Biochemist: The target is a recombinase, or possibly one domain of it: MKRSPLKSRRDKPRRKAPERVQHNRTKPKAGAPPTARERQHIAEVGAMPCLVCGRPSTVHHVTASRHGGRITRTHKRVVPLCPVHHQIQHGPRESVEALNHGGFFDEYGIDLLAVADRLWAAFEARG

The starting nanobody, numbered sequentially along its chain, is: QVQLVESGGGLVQAGGSLRLSCTASGRTDNINTMAWFRQAPGKERDRVSAISLGRGRTWYHDSVKGRFTISRDNAKNTVYLQMNSLKPEDTAVYYCAAKDIALTFGANYYDYWGQGTQVTVSS

Structural biologist: All structures and outcomes here are computed rather than measured, so real binding may differ.

Biochemist: Is p.Arg57Asn/p.Trp59Tyr/p.Ala107Val predicted to favour binding?

Structural biologist: No, it is predicted to be very unfavourable, with no reliable placement on the target. In the starting CDR2, Arg57 hydrogen-bonds to the backbone of target Gly102, lies against target Phe105 and forms a salt bridge with target Asp106, which the binder's Trp59 also touches. Ala107 in CDR3 meets target Tyr108. Asparagine lacks arginine's reach and charge, but any of the edits could be responsible.

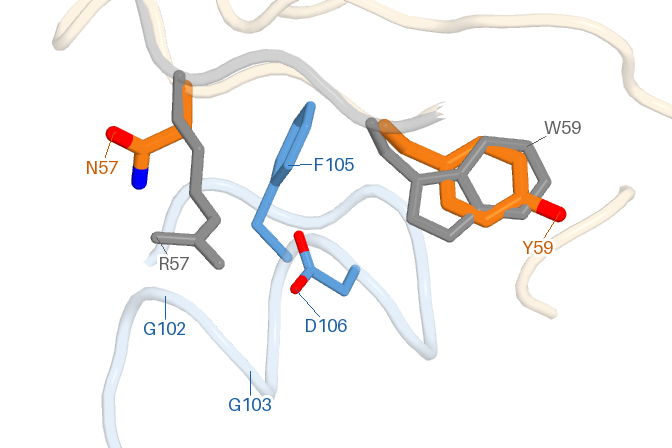
The p.Arg57Asn/p.Trp59Tyr edits overlaid on the earlier pose near target Gly102, Phe105 and Asp106, with old side chains gray, new ones orange and target residues blue. The close-ups each come from a single predicted structure, whose polar contacts are dashed; a bond that most other predictions lack is treated as absent in the text.

Biochemist: What is the expected outcome of p.Gly54Leu/p.Arg57Glu/p.Ile101Met?

Structural biologist: Binding is likely much impaired, and no convincing complex emerges. Glutamate at 57 would face target Asp106 with a like charge. The other edits add bulk where CDR2 grazes target Asp111 and alter the CDR3 contact with target Val115 and Arg118, so repulsion is only one candidate.

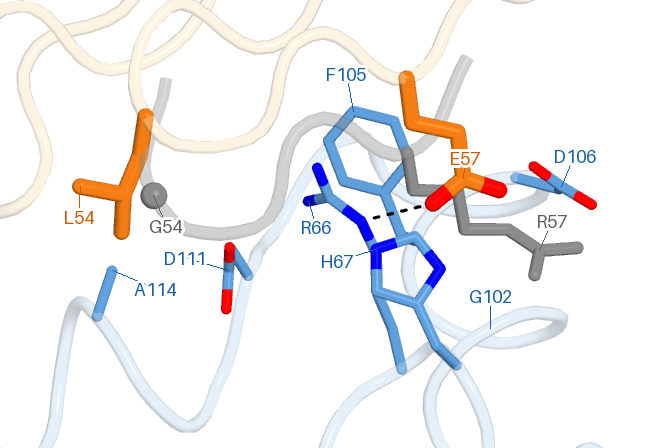
The p.Gly54Leu/p.Arg57Glu edits near target Phe105, Asp106, Asp111 and Ala114.

Biochemist: Should I prioritize p.Thr104Val/p.Phe105Arg?

Structural biologist: Yes, predicted binding rises, and this becomes the incumbent. In CDR3, Thr104 only brushes target Leu51, whereas valine settles against it, a plausible hydrophobic gain. The binder's Phe105 rests on target Pro49, Leu51, Val52 and Gly54, while its replacement merely skims Val52. The contacts don't explain why that loss is affordable.

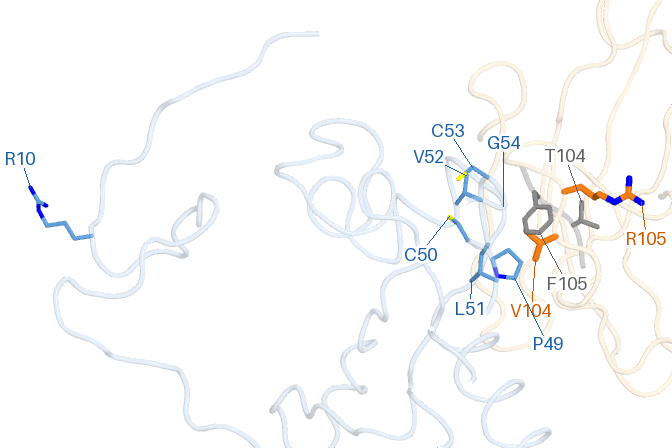
The p.Thr104Val/p.Phe105Arg edits beside target Pro49, Leu51 and Val52.

Biochemist: Does p.Asp29Trp/p.Ser52Ala gain or lose predicted affinity against the incumbent?

Structural biologist: It loses heavily in the prediction, and its position becomes uncertain. Ser52 in CDR2 sits against target Phe105 and hydrogen-bonds to target Asp111, and alanine has no hydroxyl to offer. Asp29 in CDR1 bonds to target Arg118 through its backbone, which a bulky tryptophan might displace.

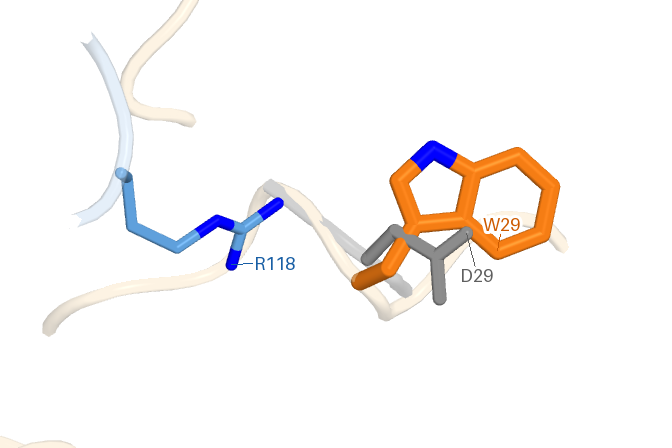
The p.Asp29Trp edit overlaid on the earlier pose beside target Arg118.

Biochemist: Does p.Thr33Leu/p.Arg55Asn weaken or strengthen the modelled grip?

Structural biologist: It weakens the modelled grip greatly, leaving no dependable binding mode. Thr33 in CDR1 touches target Phe105 and hydrogen-bonds to the backbone of target Gly109; leucine is larger and has no hydroxyl. Arg55 in CDR2 lies along target Asp111 and Leu113, which asparagine may be too short to cover.

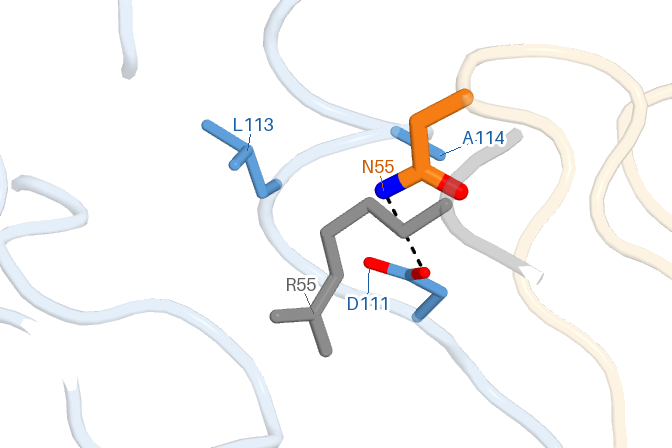
The p.Arg55Asn edit near target Asp111, Leu113 and Ala114.

Biochemist: Would p.Asp29Tyr/p.Thr33Val/p.Lys99Asn be a favourable change?

Structural biologist: No, it is predicted to be far worse, without a credible complex. Valine nearly matches threonine's shape but cannot make its side-chain hydrogen bond to target Gly109. That suggests the hydroxyl matters, although tyrosine also adds bulk near target Arg118, and asparagine shortens the CDR3 side chain that touches Gly109.

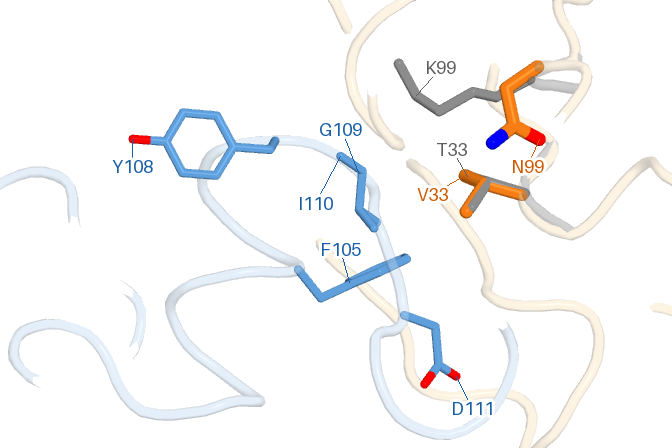
The p.Thr33Val/p.Lys99Asn edits overlaid on the earlier pose near target Phe105 and Gly109.

Biochemist: What do you expect from p.Ile101Phe/p.Arg105Phe?

Structural biologist: Binding is likely comparable, so the incumbent stays. Phenylalanine at 101 covers target Val115 and Arg118 as isoleucine does. At binder position 105, the restored ring meets target Pro49 where arginine skims Val52. Both CDR3 sites seem to allow some variety, unless the effects cancel.

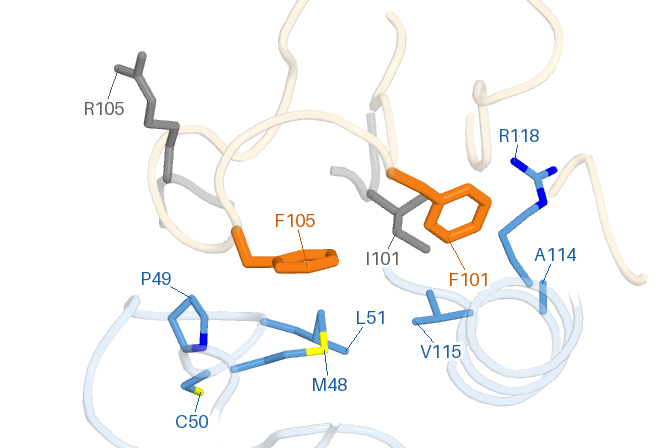
The p.Ile101Phe/p.Arg105Phe edits near target Pro49, Val115 and Arg118.

Biochemist: Does p.Asn30His/p.Ser52Val/p.Arg57Gly deserve priority?

Structural biologist: No, predicted binding falls sharply, with no trustworthy pose. Valine removes the hydroxyl that bonds to target Asp111, and glycine removes the entire side chain serving target Gly102, Phe105 and Asp106. Histidine may also disturb the hydrogen bond from CDR1's Asn30 to target Arg118.

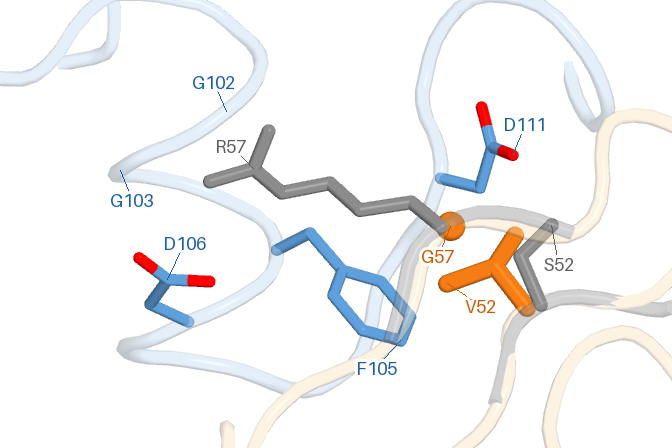
The p.Ser52Val/p.Arg57Gly edits overlaid on the earlier pose near target Phe105, Asp106 and Asp111.

Biochemist: Does p.Arg57Met/p.Val104Thr gain or lose affinity in the prediction?

Structural biologist: Neither; predicted affinity is about conserved, and the incumbent stands. Methionine gives up the bonds to target Gly102 and Asp106 but lies against target Phe105 and Asp111. Thr104 loses steady contact with target Leu51, and the binder's Ala50 leaves target Phe105, while its Arg55 gains a hydrogen bond to target His101. So the salt bridge at 57 is dispensable here, perhaps because a flexible, nonpolar chain and the new bond compensate.

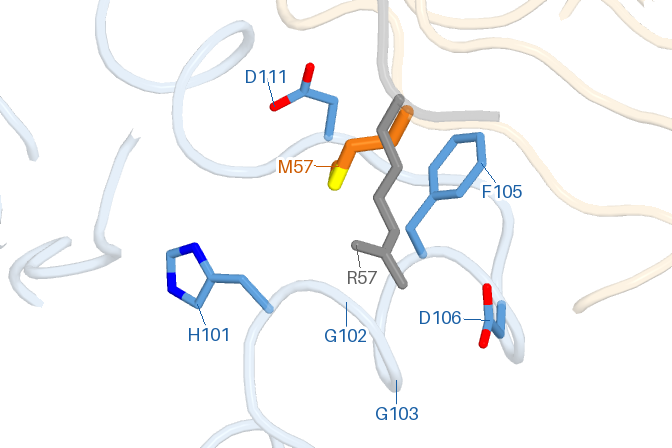
The p.Arg57Met edit near target His101, Phe105, Asp106 and Asp111.

Biochemist: How does p.Gly54Ile/p.Thr58Leu/p.Ala107Phe affect the expected grip?

Structural biologist: It is expected to weaken it severely, and the nanobody finds no clear seat. All three side chains grow. In CDR2, Gly54 grazes target Ala114 and Thr58 grazes target Phe105 and Asp106, while Ala107 in CDR3 already rests against target Tyr108. Crowding is a reasonable guess.

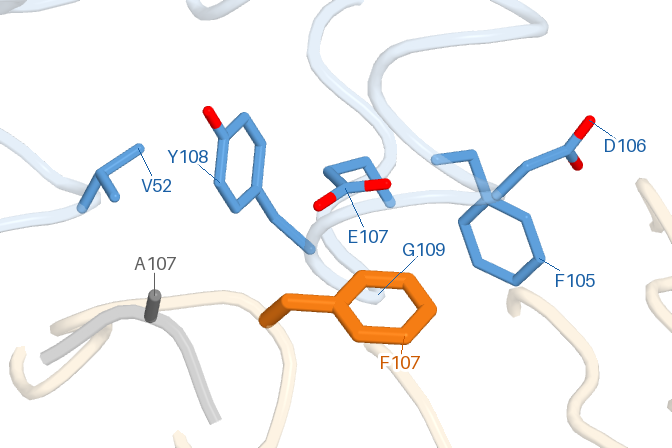
The p.Ala107Phe edit overlaid on the earlier pose near target Val52 and Tyr108.

Biochemist: Is p.Gly54Trp/p.Trp59Phe favourable?

Structural biologist: No, the prediction is strongly unfavourable, with the docking unresolved. Tryptophan puts a large ring near target Ala114, and phenylalanine shrinks the ring lying on target Asp106. Bulky hydrophobic residues at 54 and smaller rings at 59 both recur in poor variants, though never as lone edits.

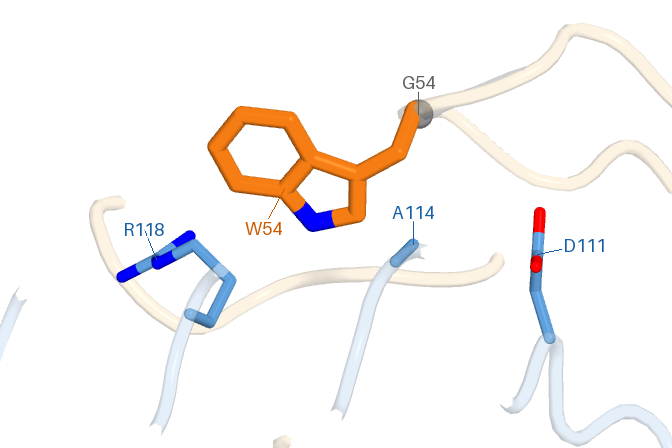
The p.Gly54Trp edit overlaid on the earlier pose near target Asp111, Ala114 and Arg118.

Biochemist: What is the outlook for p.Asp29Ser/p.Thr58Ala?

Structural biologist: Binding is likely similar, and neither edit is kept. Serine preserves the hydrogen bond to target Arg118, which comes from the binder's backbone and needs no acidic side chain. Position 58 remains peripheral, with alanine just brushing target Phe105.

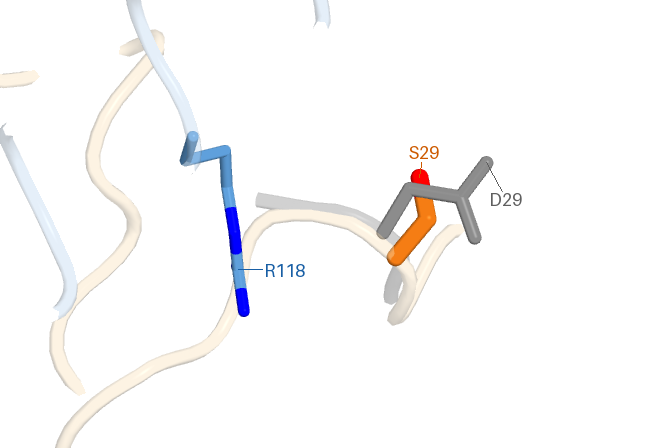
The p.Asp29Ser edit beside target Arg118.

Biochemist: Should p.Arg55Lys/p.Arg57Lys be a priority?

Structural biologist: No, predicted binding drops steeply, and no reliable complex forms. Both charges survive, but lysine lacks arginine's flat, multi-donor tip. That could matter at 55, against target Asp111 and Leu113, or at 57, between target Gly102 and Asp106. Since methionine is tolerated at 57, lost hydrogen bonds there cannot be the whole explanation.

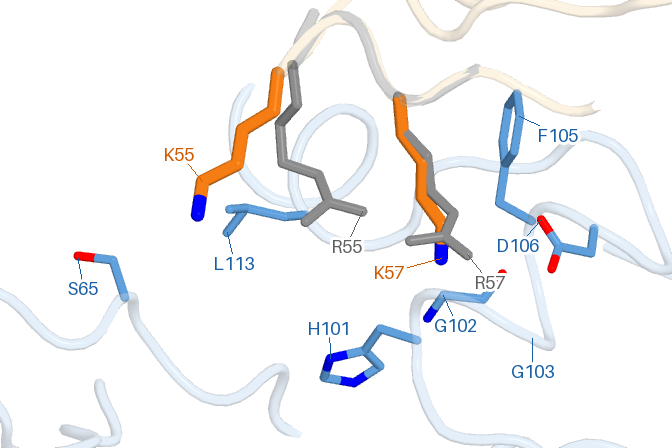
The p.Arg55Lys/p.Arg57Lys edits overlaid on the earlier pose near target Gly102, Asp106 and Leu113.

Biochemist: Does p.Arg57Lys/p.Arg105Asp gain or lose predicted affinity?

Structural biologist: It loses a great deal of predicted affinity, with no settled pose. Lysine again replaces the arginine facing target Asp106, making it a shared suspect. But aspartate also brings a short, charged group near hydrophobic target Val52, which may carry its own cost.

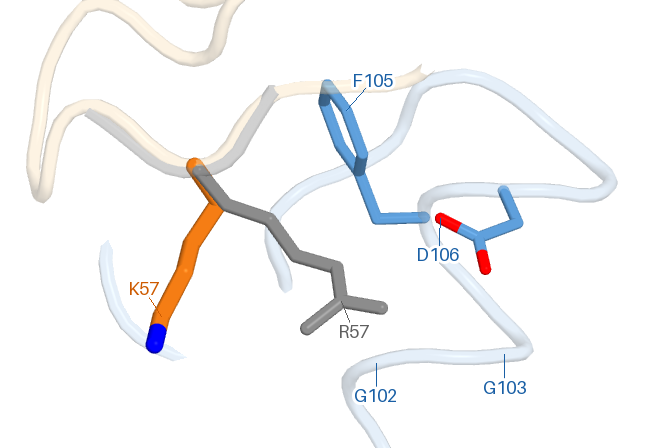
The p.Arg57Lys edit overlaid on the earlier pose near target Gly102, Phe105 and Asp106.

Biochemist: Does p.Thr33Ser/p.Asn108Gly tighten or loosen the modelled grip?

Structural biologist: It tightens the modelled grip and becomes the incumbent. Serine keeps the hydrogen bond to target Gly109 and the contact with target Phe105. The pose shifts: Asn32 in CDR1 now touches target Asp111 and bonds to its backbone, while the binder's Ala107 leaves target Tyr108. Binder position 108 has no steady contact before or after, though glycine might let CDR3 relax. Either edit could drive the gain.

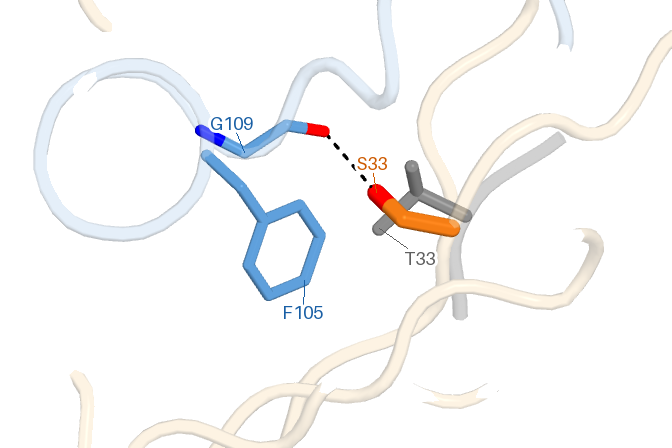
The p.Thr33Ser edit beside target Phe105 and Gly109.

Biochemist: Is p.Gly54Asp/p.Lys99Ile/p.Tyr109Asp a favourable change?

Structural biologist: Yes, it is predicted to be favourable and takes over as incumbent. Where glycine hardly makes contact, Asp54 rests on target Ala114 and forms a salt bridge with target Arg118, something the hydrophobic replacements cannot offer. Ile99 retains lysine's contacts with target Gly109 and Ile110, and binder position 109 still has no steady partner.

The pose moves again. The binder's Arg55 lies against target Asp111 but loses its backbone bond there, Ser33 leaves target Phe105, and Ala107 loses a backbone bond to target Val52. The new salt bridge is an appealing explanation, but it is not isolated.

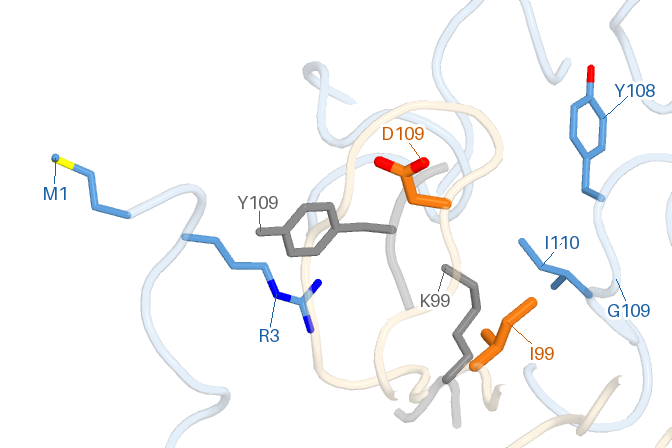
The p.Lys99Ile/p.Tyr109Asp edits with target Tyr108, Gly109 and Ile110.

Biochemist: What outcome is expected for p.Asp54Asn/p.Arg57Tyr?

Structural biologist: Binding is likely much impaired. Asn54 still touches target Ala114 but loses the salt bridge to Arg118. Tyr57 keeps target Phe105 but loses Gly102 and Asp106. As the pose shifts, the binder's Arg55 also loses its salt bridge to target Asp111, Ile99 leaves target Ile110, and Asn30 replaces Asp29 in bonding to target Arg118. Losing three charge pairs plausibly explains the drop.

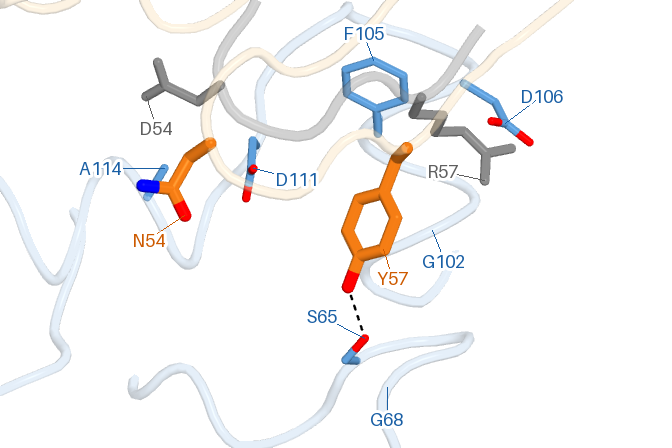
The p.Asp54Asn/p.Arg57Tyr edits near target Phe105, Asp106 and Ala114.

Biochemist: Should I prioritize p.Ala50Val/p.Ala102Tyr?

Structural biologist: There is no particular reason to; predicted binding is essentially unchanged, and the incumbent stays. Valine in CDR2 touches target Phe105 as alanine does. Tyr102 extends CDR3 to target Met48 and Leu119, where alanine has no steady contact. The binder's Asn32 also reaches target Val115, and its Val104 trades target Pro49 for Leu51. The added contact brings no evident benefit.

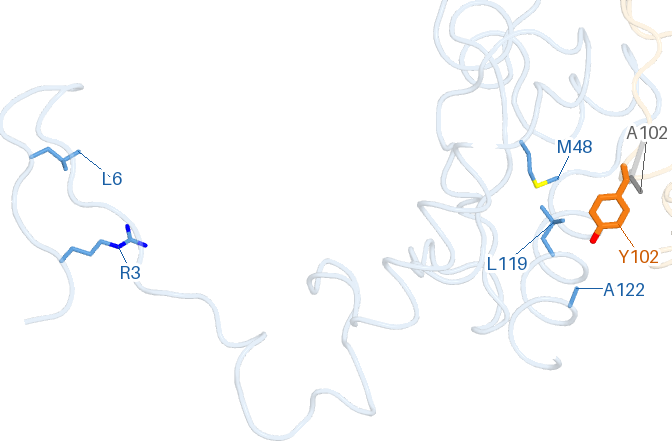
The p.Ala102Tyr edit near target Met48 and Leu119.

Biochemist: Which design is best overall?

Structural biologist: The one carrying p.Thr33Ser/p.Gly54Asp/p.Lys99Ile/p.Thr104Val/p.Phe105Arg/p.Asn108Gly/p.Tyr109Asp. It is predicted to bind far better than the start, with a confidently modelled interface: QVQLVESGGGLVQAGGSLRLSCTASGRTDNINSMAWFRQAPGKERDRVSAISLDRGRTWYHDSVKGRFTISRDNAKNTVYLQMNSLKPEDTAVYYCAAIDIALVRGAGDYDYWGQGTQVTVSS

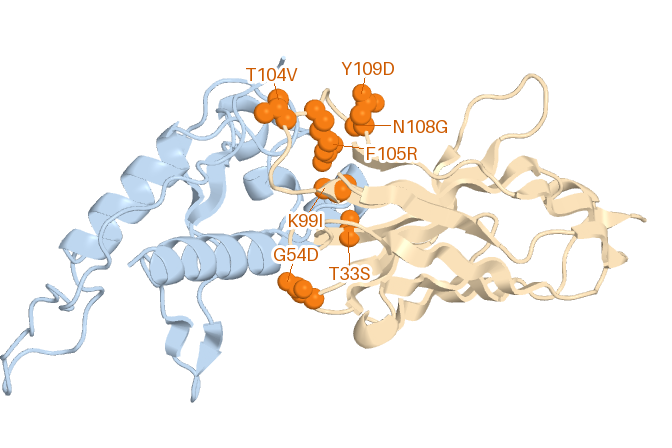
The final complex, with the target pale blue, the binder pale orange and side chains that differ from the start as orange spheres.

Biochemist: So what does this target want from a binder?

Structural biologist: The predictions favour a CDR2 that complements the target's charges: Asp54 opposite target Arg118, Arg55 opposite target Asp111, and Arg57 opposite target Asp106, although methionine can serve at 57. The binder's Ala50, Ser52, Arg57 and Trp59 surround target Phe105, and framework Arg47 bonds to the backbone of target Asp106.

They also favour small hydroxyl-bearing residues at binder positions 33 and 52, bonding to target Gly109 and Asp111, supported by Asn32 at target Asp111 and the backbone of 29 at target Arg118. CDR3 supplies hydrophobic contact, with Ile99 on target Gly109 and Ile110, Ile101 on target Val115, and Val104 on target Pro49, while its Arg105 bonds to the backbone of target Leu51.

They disfavour variants that remove those hydroxyls, put lysine or much shorter residues at 55 or 57, make 57 acidic, shrink Trp59, or add hydrophobic bulk at 29, 54 or 107. Every such edit comes with others, so these are cautions about combinations rather than proven individual penalties.